# Nanobody edits against a DUF4160 domain-containing protein

The target is a DUF4160 domain-containing protein from Acetobacteraceae.

Target sequence: MPTVLRFAGFRVVIYPNDHHPAHVHVIGGDGEAVFVIGKPARLIRSTGLSARDITTAQDVIEKNAEKLIQEWSAIHGNRN

Starting nanobody, numbered sequentially along the chain: QVQLVESGGGSVQAGGSLRLSCAASGSSLNYYMVAWFRQAPGKGREGVAVILNRARYADAVKGRFTISQDNAKNTLYLQMNSLKPEDTAMYYCAAVSLEDMRKPNMKEEEFAYWGQGTQVTVSS

This is the structural model for those sequences.
Amino acid sequence: MPTVLRFAGFRVVIYPNDHHPAHVHVIGGDGEAVFVIGKPARLIRSTGLSARDITTAQDVIEKNAEKLIQEWSAIHGNRN
Amino acid sequence: QVQLVESGGGSVQAGGSLRLSCAASGSSLNYYMVAWFRQAPGKGREGVAVILNRARYADAVKGRFTISQDNAKNTLYLQMNSLKPEDTAMYYCAAVSLEDMRKPNMKEEEFAYWGQGTQVTVSS
């Protein structure tokens, strides 16, 4: 399971068998959130995370959006 | 680990402006939550501004101070306008890695790396 970033006790994961749009899973002990990578990062779904944790995750993903897109492309191939 | 060096402090009259810089080396600030703190003589060190993605400010400086980050130069800035004598303090740049941070806030104990400080003196 390729963790591409860690923050505040969460893991940011890109699964190899995932599909468009480019997205990441933010995984903590109590839950998970899924975001489309970008500025802004768009929340697709969440379970078991507080509103504050979701906001922090969004900020971290946006801060690192370029790197996360590069990691996505390295795993899933780049399509222009 | 990241090393932080502040500059840009000095003496200025009330109403004046200063821009502080914090040059980072050893690691990219992209992987850190970064902040400015200040400490007046005889007082505790208090948070001034923090940036993870969006900036947050202490009430006392809102509208007068602006934190910003230049990732190409790996440098954090604090633009201080409309300075008041009560802004007189030693100003510190601080950082904590995204991996080690707990919650975005301006609490001193949440930050692991500190610069040496730069003095700002605002005269009446």
């Amino acid at each position: 399971m390729p963790t591409v970033l860690r923050f505040a006790g969460f893991r940011v994961v890109i699964y190899p068998n995932d599909h468009h749009p480019a997205h990441v899973h933010v995984i903590g002990g109590d839950g998970e959130a899924v975001f489309v990578i970008g500025k802004p990062a768009r929340l697709i779904r969440s379970t078991g995370l507080s509103a504050r944790d979701i906001t922090t995750a969004q900020d971290v993903i946006e801060k690192n959006a370029e790197k996360l897109i590069q990691e996505w492309s390295a795993i899933h191939g780049n399509r222009n | 680990q990241v090393q932080l060096v502040e500059s840009g402090g000095g003496s200025v009259q009330a109403g004046g402006s200063l821009r502080l810089s914090c040059a980072a080396s050893g690691s990219s600030l992209n992987y850190y939550m970064v902040a400015w703190f200040r400490q007046a003589p005889g007082k505790g060190r208090e948070g001034v501004a923090v940036i993870l993605n969006r900036a947050r400010y202490a009430d006392a400086v809102k509208g007068r101070f602006t934190i910003s980050q230049d990732n190409a130069k790996n440098t954090l800035y604090l633009q201080m306008n409309s300075l008041k004598p009560e802004d007189t303090a030693m100003y510190y740049c601080a950082a904590v890695s995204l991996e080690d941070m707990r919650k975005p806030n301006m609490k001193e104990e949440e930050f692991a790396y500190w610069g040496q400080g730069t003095q700002v003196t605002v005269s009446s």

No experiment stands behind the structures or binding outcomes below; all are computed predictions.

## 1. Y32F/L52Y/R54F

What Y32F/L52Y/R54F produces is much weaker predicted binding, with no reliable pose. In the starting design, which remains the current lead, CDR1 Tyr32 and CDR2 Leu52 form backbone hydrogen bonds with target Lys63. Leu52 also rests against the target's helical Asp59, Val60 and Lys63, while binder Arg54 forms salt bridges with Asp59 and Glu62. Phenylalanine cannot pair with these acids and tyrosine may crowd the helix, but the individual effects are unresolved.

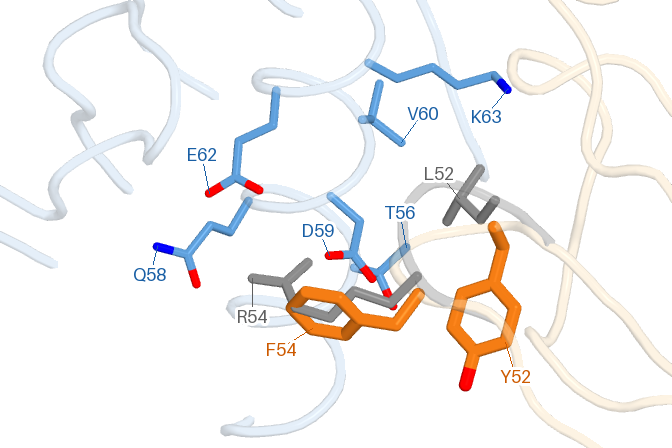
R54F and L52Y overlaid on the earlier pose near target Asp59, Glu62 and Lys63, with old side chains gray, new ones orange and target residues blue. Dashes in these pictures mark polar contacts in a single prediction; the text goes by what most predictions agree on, which may be fewer bonds.

## 2. Y31F/N53D/M101L

With Y31F/N53D/M101L, the binder is expected to bind far less avidly, and its placement is uncertain. In the lead, binder Tyr31 contacts target Lys67 and Met101 contacts target Ala8. Binder Asn53 lies against target Asp59 and hydrogen-bonds to Glu62. An aspartate beside those two acids could be repelled, although the other edits may contribute.

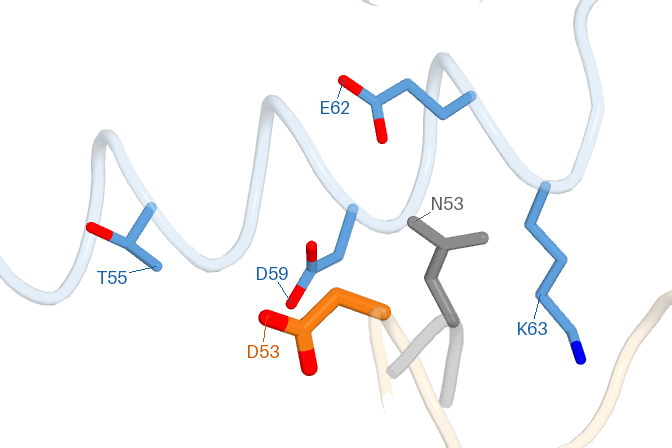
N53D overlaid on the earlier pose near target Asp59 and Glu62.

## 3. N30S/L98M/R102S

Against the current lead, N30S/L98M/R102S loses on predicted affinity. CDR3 Leu98 packs against target Phe7 and Val60 and makes a backbone-to-backbone hydrogen bond with Ala8. Methionine keeps that bond but trades Phe7 for Lys63, while binder positions 30 and 102 remain marginal contacts. Binder Tyr32 loses its bond to Lys63 and Leu52 leaves Val60, though Lys103 gains contact with target Arg52. Poorer hydrophobic packing is one plausible cause.

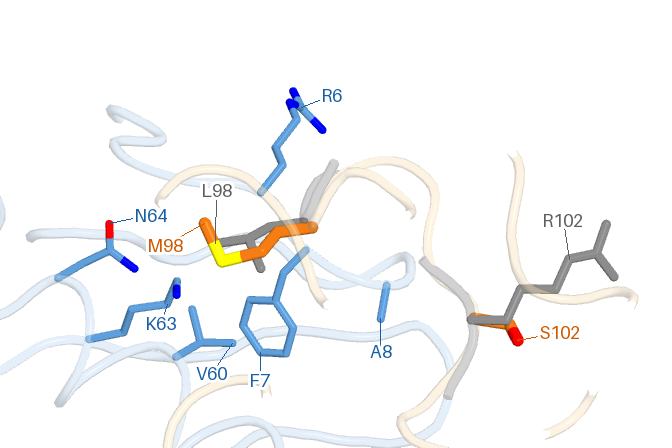
L98M and R102S with target Phe7, Ala8, Val60 and Lys63.

## 4. L98D

The main finding for L98D is that it greatly weakens the modelled interaction. No dependable pose emerges. The edit puts a short, charged side chain where binder Leu98 meets target Phe7 and Val60, and these nonpolar partners probably cannot compensate a carboxylate for the water it loses.

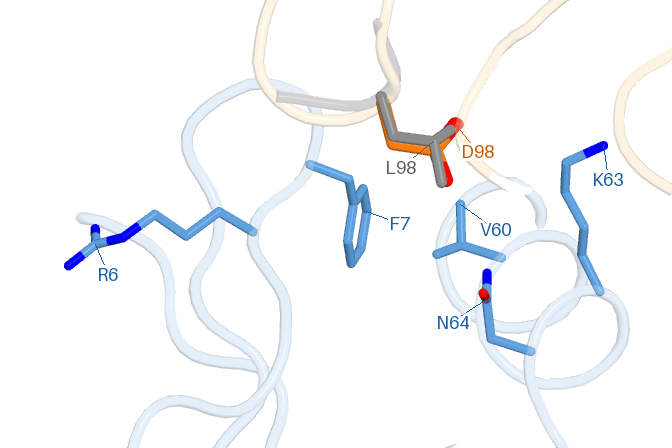
L98D overlaid on the earlier pose near target Phe7 and Val60.

## 5. N53S

The N53S variant, set against the current lead, is a stronger predicted binder and becomes the new lead. Like asparagine, serine in this CDR2 position contacts target Asp59 and hydrogen-bonds to Glu62. Binder Asn30 gains a backbone hydrogen bond with target Asn64, and Arg54 adds packing against Asp59. The smaller hydrogen-bond donor may let the loops settle more closely on the helix.

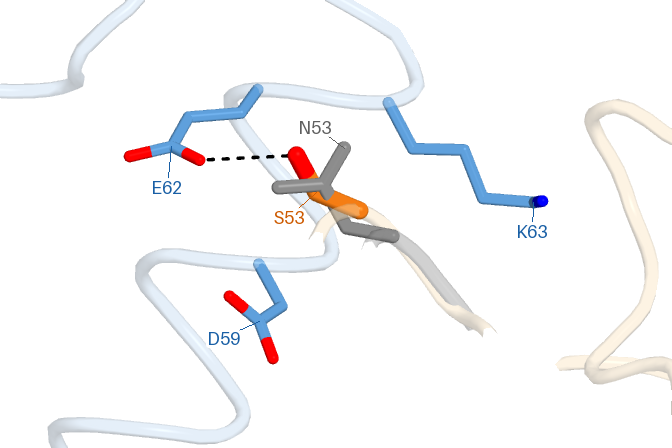
N53S with target Asp59, Glu62 and Lys63.

## 6. Y31N/P104R/F111Y

Y31N/P104R/F111Y produces tighter predicted binding, and all three edits are carried forward. CDR3 Pro104 packs on target Thr56, whereas arginine forms a salt bridge with Asp59. Binder position 31 gives up target Lys67 and only grazes Asn64, and position 111 has no stable contact before or after. The new charge pair is a plausible explanation, but no design isolates it.

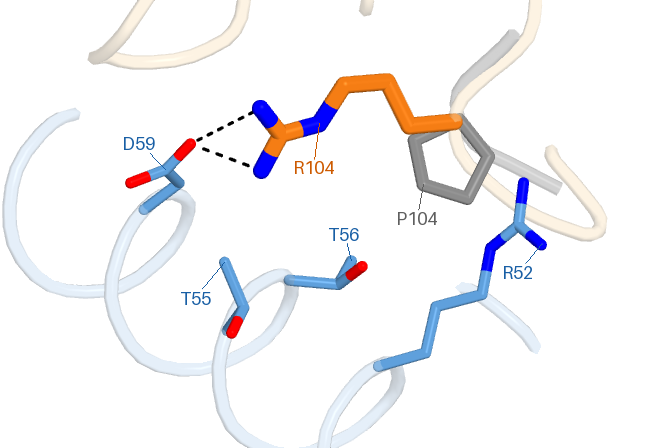
P104R with target Thr56 and Asp59.

## 7. L29I/L52G/S53K

With L29I/L52G/S53K, the binder is predicted to bind much less avidly, and no convincing pose is found. Binder Leu29 only brushes target Lys63 in the lead, but glycine at 52 removes the side chain that covers Asp59 and Val60. Lysine at 53 complements the target's nearby acids in charge, yet may be too long for the space serine occupies. The three effects cannot be separated.

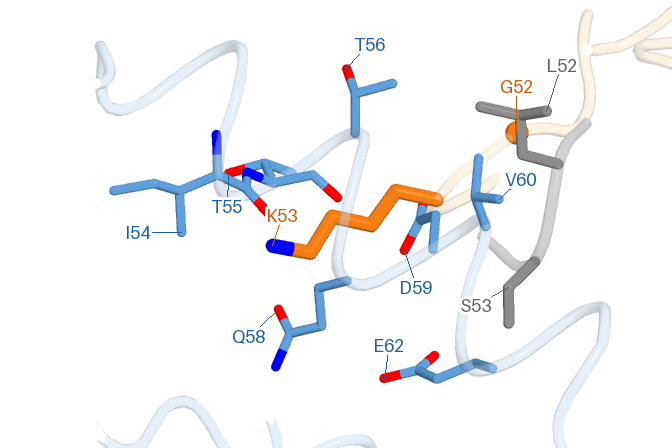
S53K and L52G overlaid on the earlier pose near target Asp59, Val60 and Glu62.

## 8. L98Q

Against the current lead, L98Q loses heavily on computed affinity. Glutamine keeps the backbone bond with target Ala8 but leaves Phe7 and Val60, contacting Lys63 and hydrogen-bonding to Asn64 instead. Binder Leu52 and Ser53 gain helix contacts, while Asn30 and Tyr32 lose their backbone bonds and Arg54 its packing on Asp59. New polar contacts apparently cannot replace leucine's hydrophobic fit.

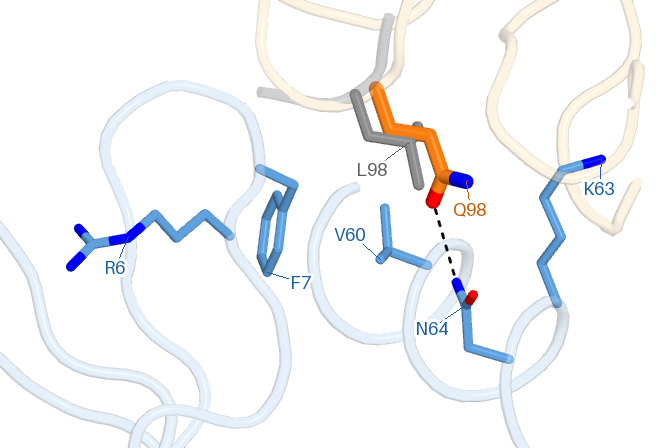
L98Q with target Phe7, Val60, Lys63 and Asn64.

## 9. N30S/R56K/E99Q

The key result for N30S/R56K/E99Q is that it sharply weakens the predicted interaction. Binder position 30 loses its backbone bond with target Asn64, and binder position 56 still has no steady contact. In CDR3, Gln99 lies against target Arg6 as Glu99 does, but without the opposite charge. Lost attraction and the lost bond could both matter.

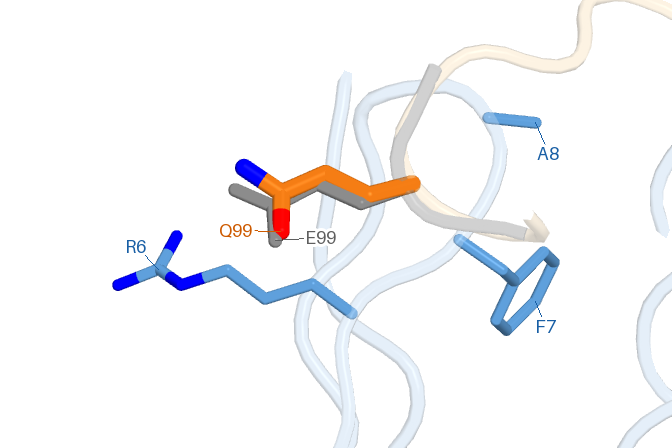
E99Q with target Arg6, Phe7 and Ala8.

## 10. K103H

The K103H variant is predicted to bind about as well as the current lead and is not retained. CDR3 Lys103 sits near the like charge of target Arg52, whereas histidine packs against that arginine and hydrogen-bonds to it. Binder Ser53 and Arg54 gain backbone bonds with target Asp59, and Ser53 reaches Lys63, but Asn30 loses its bond with Asn64. These changes may offset one another.

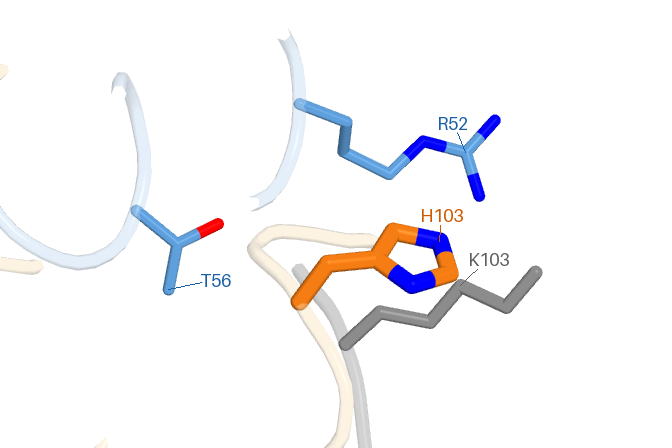
K103H with target Arg52 and Thr56.

## 11. L29F

What L29F produces is weaker predicted binding. Both side chains at this CDR1 position make only glancing contact with target Lys63, so the ring adds no useful packing. Neighboring binder Asn30 loses its backbone bond with target Asn64, suggesting that the extra bulk disturbs the loop.

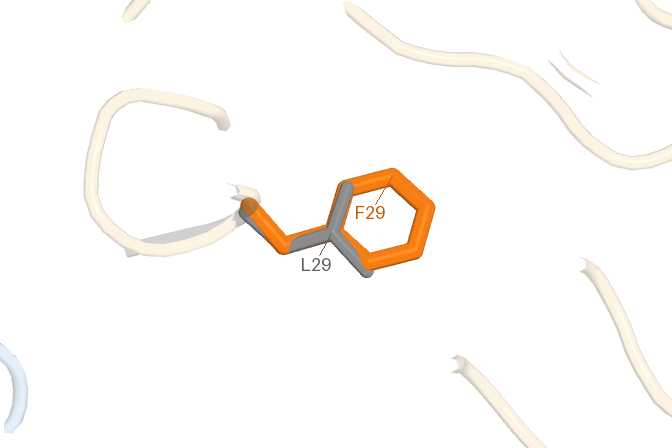
L29F, with no target residue close enough to be drawn.

## 12. N30L

With N30L, the binder is expected to bind much as before, and the lead stays unchanged. Leucine preserves the backbone bond with target Asn64 and adds packing against Lys63, while binder Leu29 gains a backbone bond with Lys63. The asparagine amide therefore seems dispensable, although the added contacts bring no clear benefit.

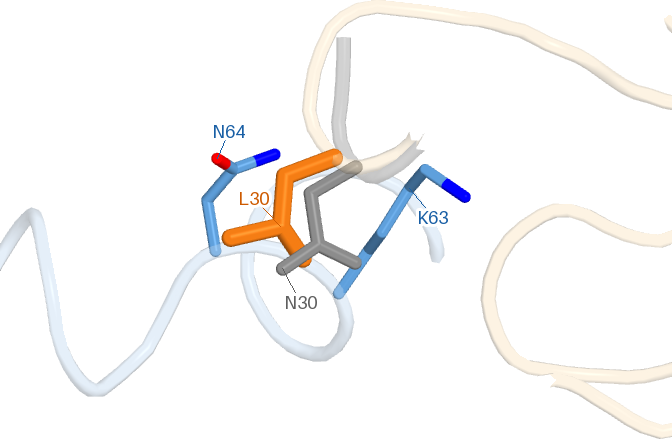
N30L with target Lys63 and Asn64.

## 13. M101F

Against the current lead, M101F loses on modelled affinity. CDR3 Met101 contacts only target Ala8, whereas phenylalanine also reaches Phe7, Thr56 and Val60. Binder Leu52 and Ser53 gain helix contacts too. The broader interface does not explain the decline, though a rigid ring might fit with more strain than flexible methionine.

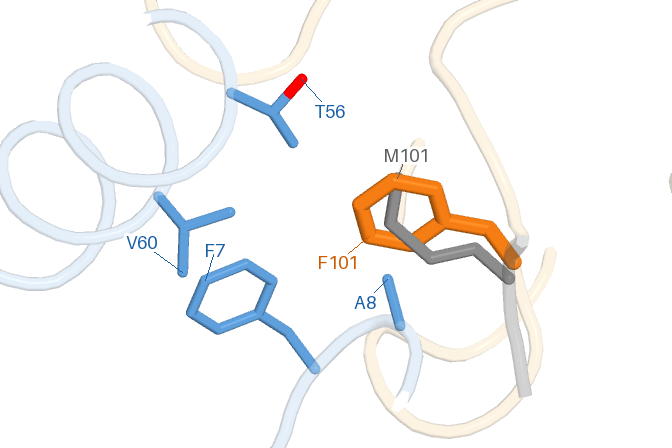
M101F with target Phe7, Ala8, Thr56 and Val60.

## 14. M101L

The central point about M101L is that it markedly weakens the computed interaction. Leucine still contacts target Ala8; binder Leu52 gains packing on Lys63, and Asn30 loses its bond with Asn64. These modest shifts hardly account for so large a drop. Together with M101F, the result suggests that methionine's slender shape matters beyond its hydrophobicity. This edit may also have contributed to the outcome of design 2.

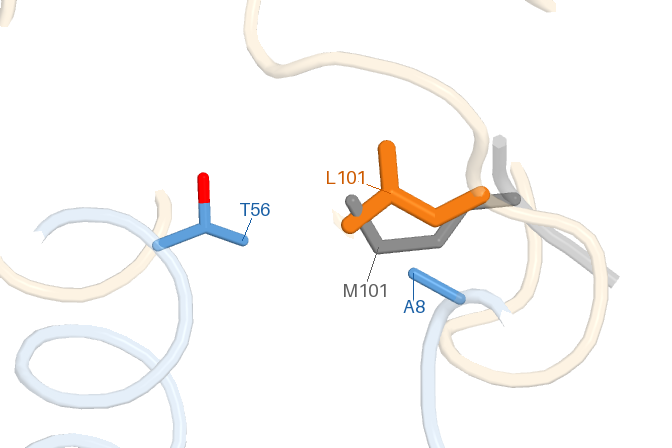
M101L with target Ala8 and Thr56.

## 15. A55G

The A55G variant, compared with the current lead, is a stronger predicted binder and replaces it. Neither residue at this CDR2 position contacts the target steadily. Binder Leu29 gains a backbone bond with target Lys63, while Arg54 loses its packing against Asp59. The benefit is probably indirect, perhaps because glycine permits a more favorable loop conformation.

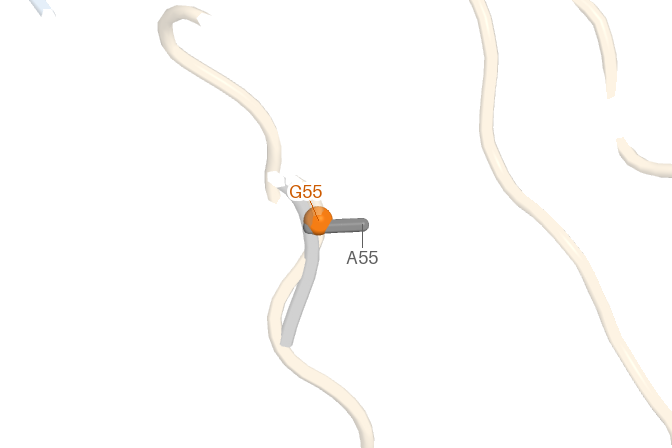
A55G, with no target residue close enough to be drawn.

## 16. N30E

N30E produces weaker predicted binding. Glutamate only skims target Lys63 and Asn64, forming no salt bridge and losing the backbone bond that asparagine and leucine both support. Binder Leu98 gains contact with Lys63. Preserving the local CDR1 geometry appears more useful than offering this lysine an opposite charge.

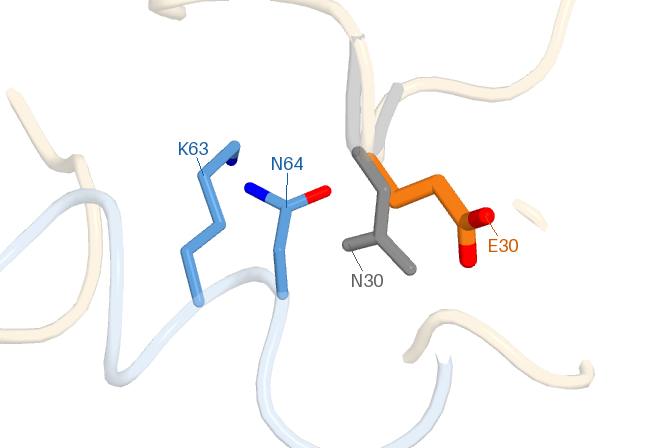
N30E with target Lys63 and Asn64.

## 17. E99Y

With E99Y, the binder is expected to bind less avidly. Tyrosine, like glutamate, packs against Arg6 on a target strand, so the contacts alone do not explain the loss. As in the design containing E99Q, a negative charge disappears beside the arginine, which suggests a useful attraction even without a defined salt bridge.

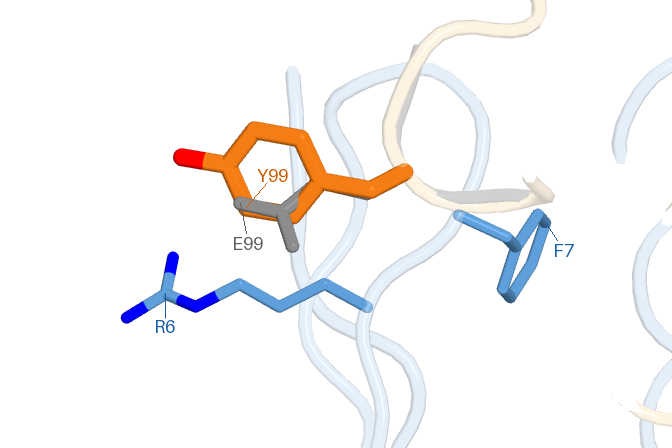
E99Y with target Arg6 and Phe7.

## 18. S53H

Against the current lead, S53H loses by a wide margin on predicted affinity. Histidine packs against target Lys39, Asp59 and Glu62 but lacks serine's hydrogen bond to Glu62. Binder Leu29 also loses its backbone bond with Lys63, and Arg54 loses a hydrogen bond to target Gln58. The ring likely displaces the loops from a position better suited to a small donor.

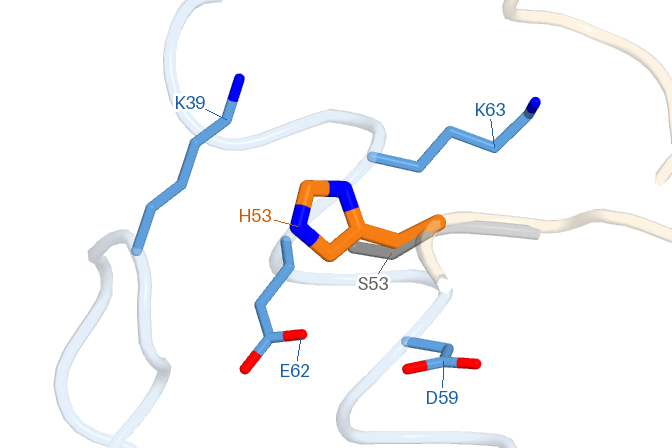
S53H with target Lys39, Asp59 and Glu62.

## 19. L98I

The finding for L98I is that it greatly weakens the predicted interaction. Isoleucine keeps contact with target Phe7 but trades Val60 for Lys63. The backbone bond with target Ala8 passes from binder position 98 to Met101, and Leu29 and Asn30 both lose their backbone bonds to the helix. Since the isomers are similarly hydrophobic, branching next to the backbone probably spoils the fit.

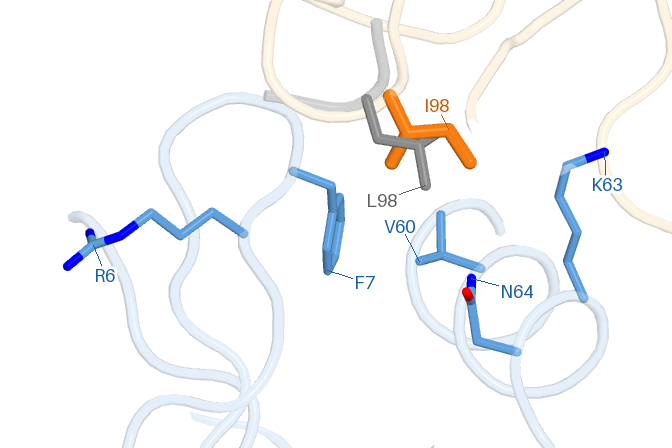
L98I with target Phe7, Val60 and Lys63.

## Best design and target preferences

The best design carries Y31N/N53S/A55G/P104R/F111Y. It has a confidently modelled interface and is predicted to bind far better than the starting nanobody.

Final sequence: QVQLVESGGGSVQAGGSLRLSCAASGSSLNNYMVAWFRQAPGKGREGVAVILSRGRYADAVKGRFTISQDNAKNTLYLQMNSLKPEDTAMYYCAAVSLEDMRKRNMKEEEYAYWGQGTQVTVSS

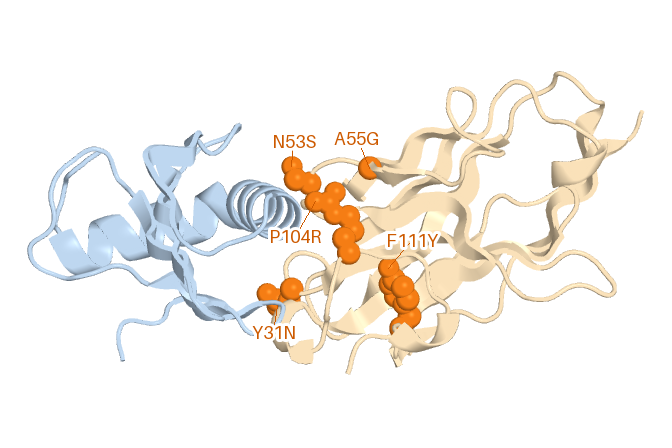
The final complex, with the target pale blue, the binder pale orange and side chains that differ from the start shown as orange spheres.

At the target's Arg6–Ala8 segment, the predictions favor three CDR3 residues. Leu98 spans target Phe7 and Val60 while bonding to the Ala8 backbone, Glu99 places an acid beside Arg6, and Met101 offers a flexible nonpolar chain to Ala8.

Along the target helix, the favored designs keep binder Leu52 against Asp59 and Val60, and a small, neutral Ser53 bonded to Glu62. Binder Arg54 and Arg104 both pair with Asp59, with Arg54 also bonding to Gln58, although neither arginine is tested alone. Binder Leu29, Asn30, Tyr32 and Leu52 make backbone bonds with target Lys63 or Asn64, and framework Gln69 also hydrogen-bonds to Lys63. Glycine at binder position 55 seems to help indirectly.

The predictions argue against polar or beta-branched residues at binder position 98, rings at 29, 53 and 101, leucine at 101, an acid at 30 and removal of the acid at 99. Additional contacts alone do not ensure better computed binding to this target.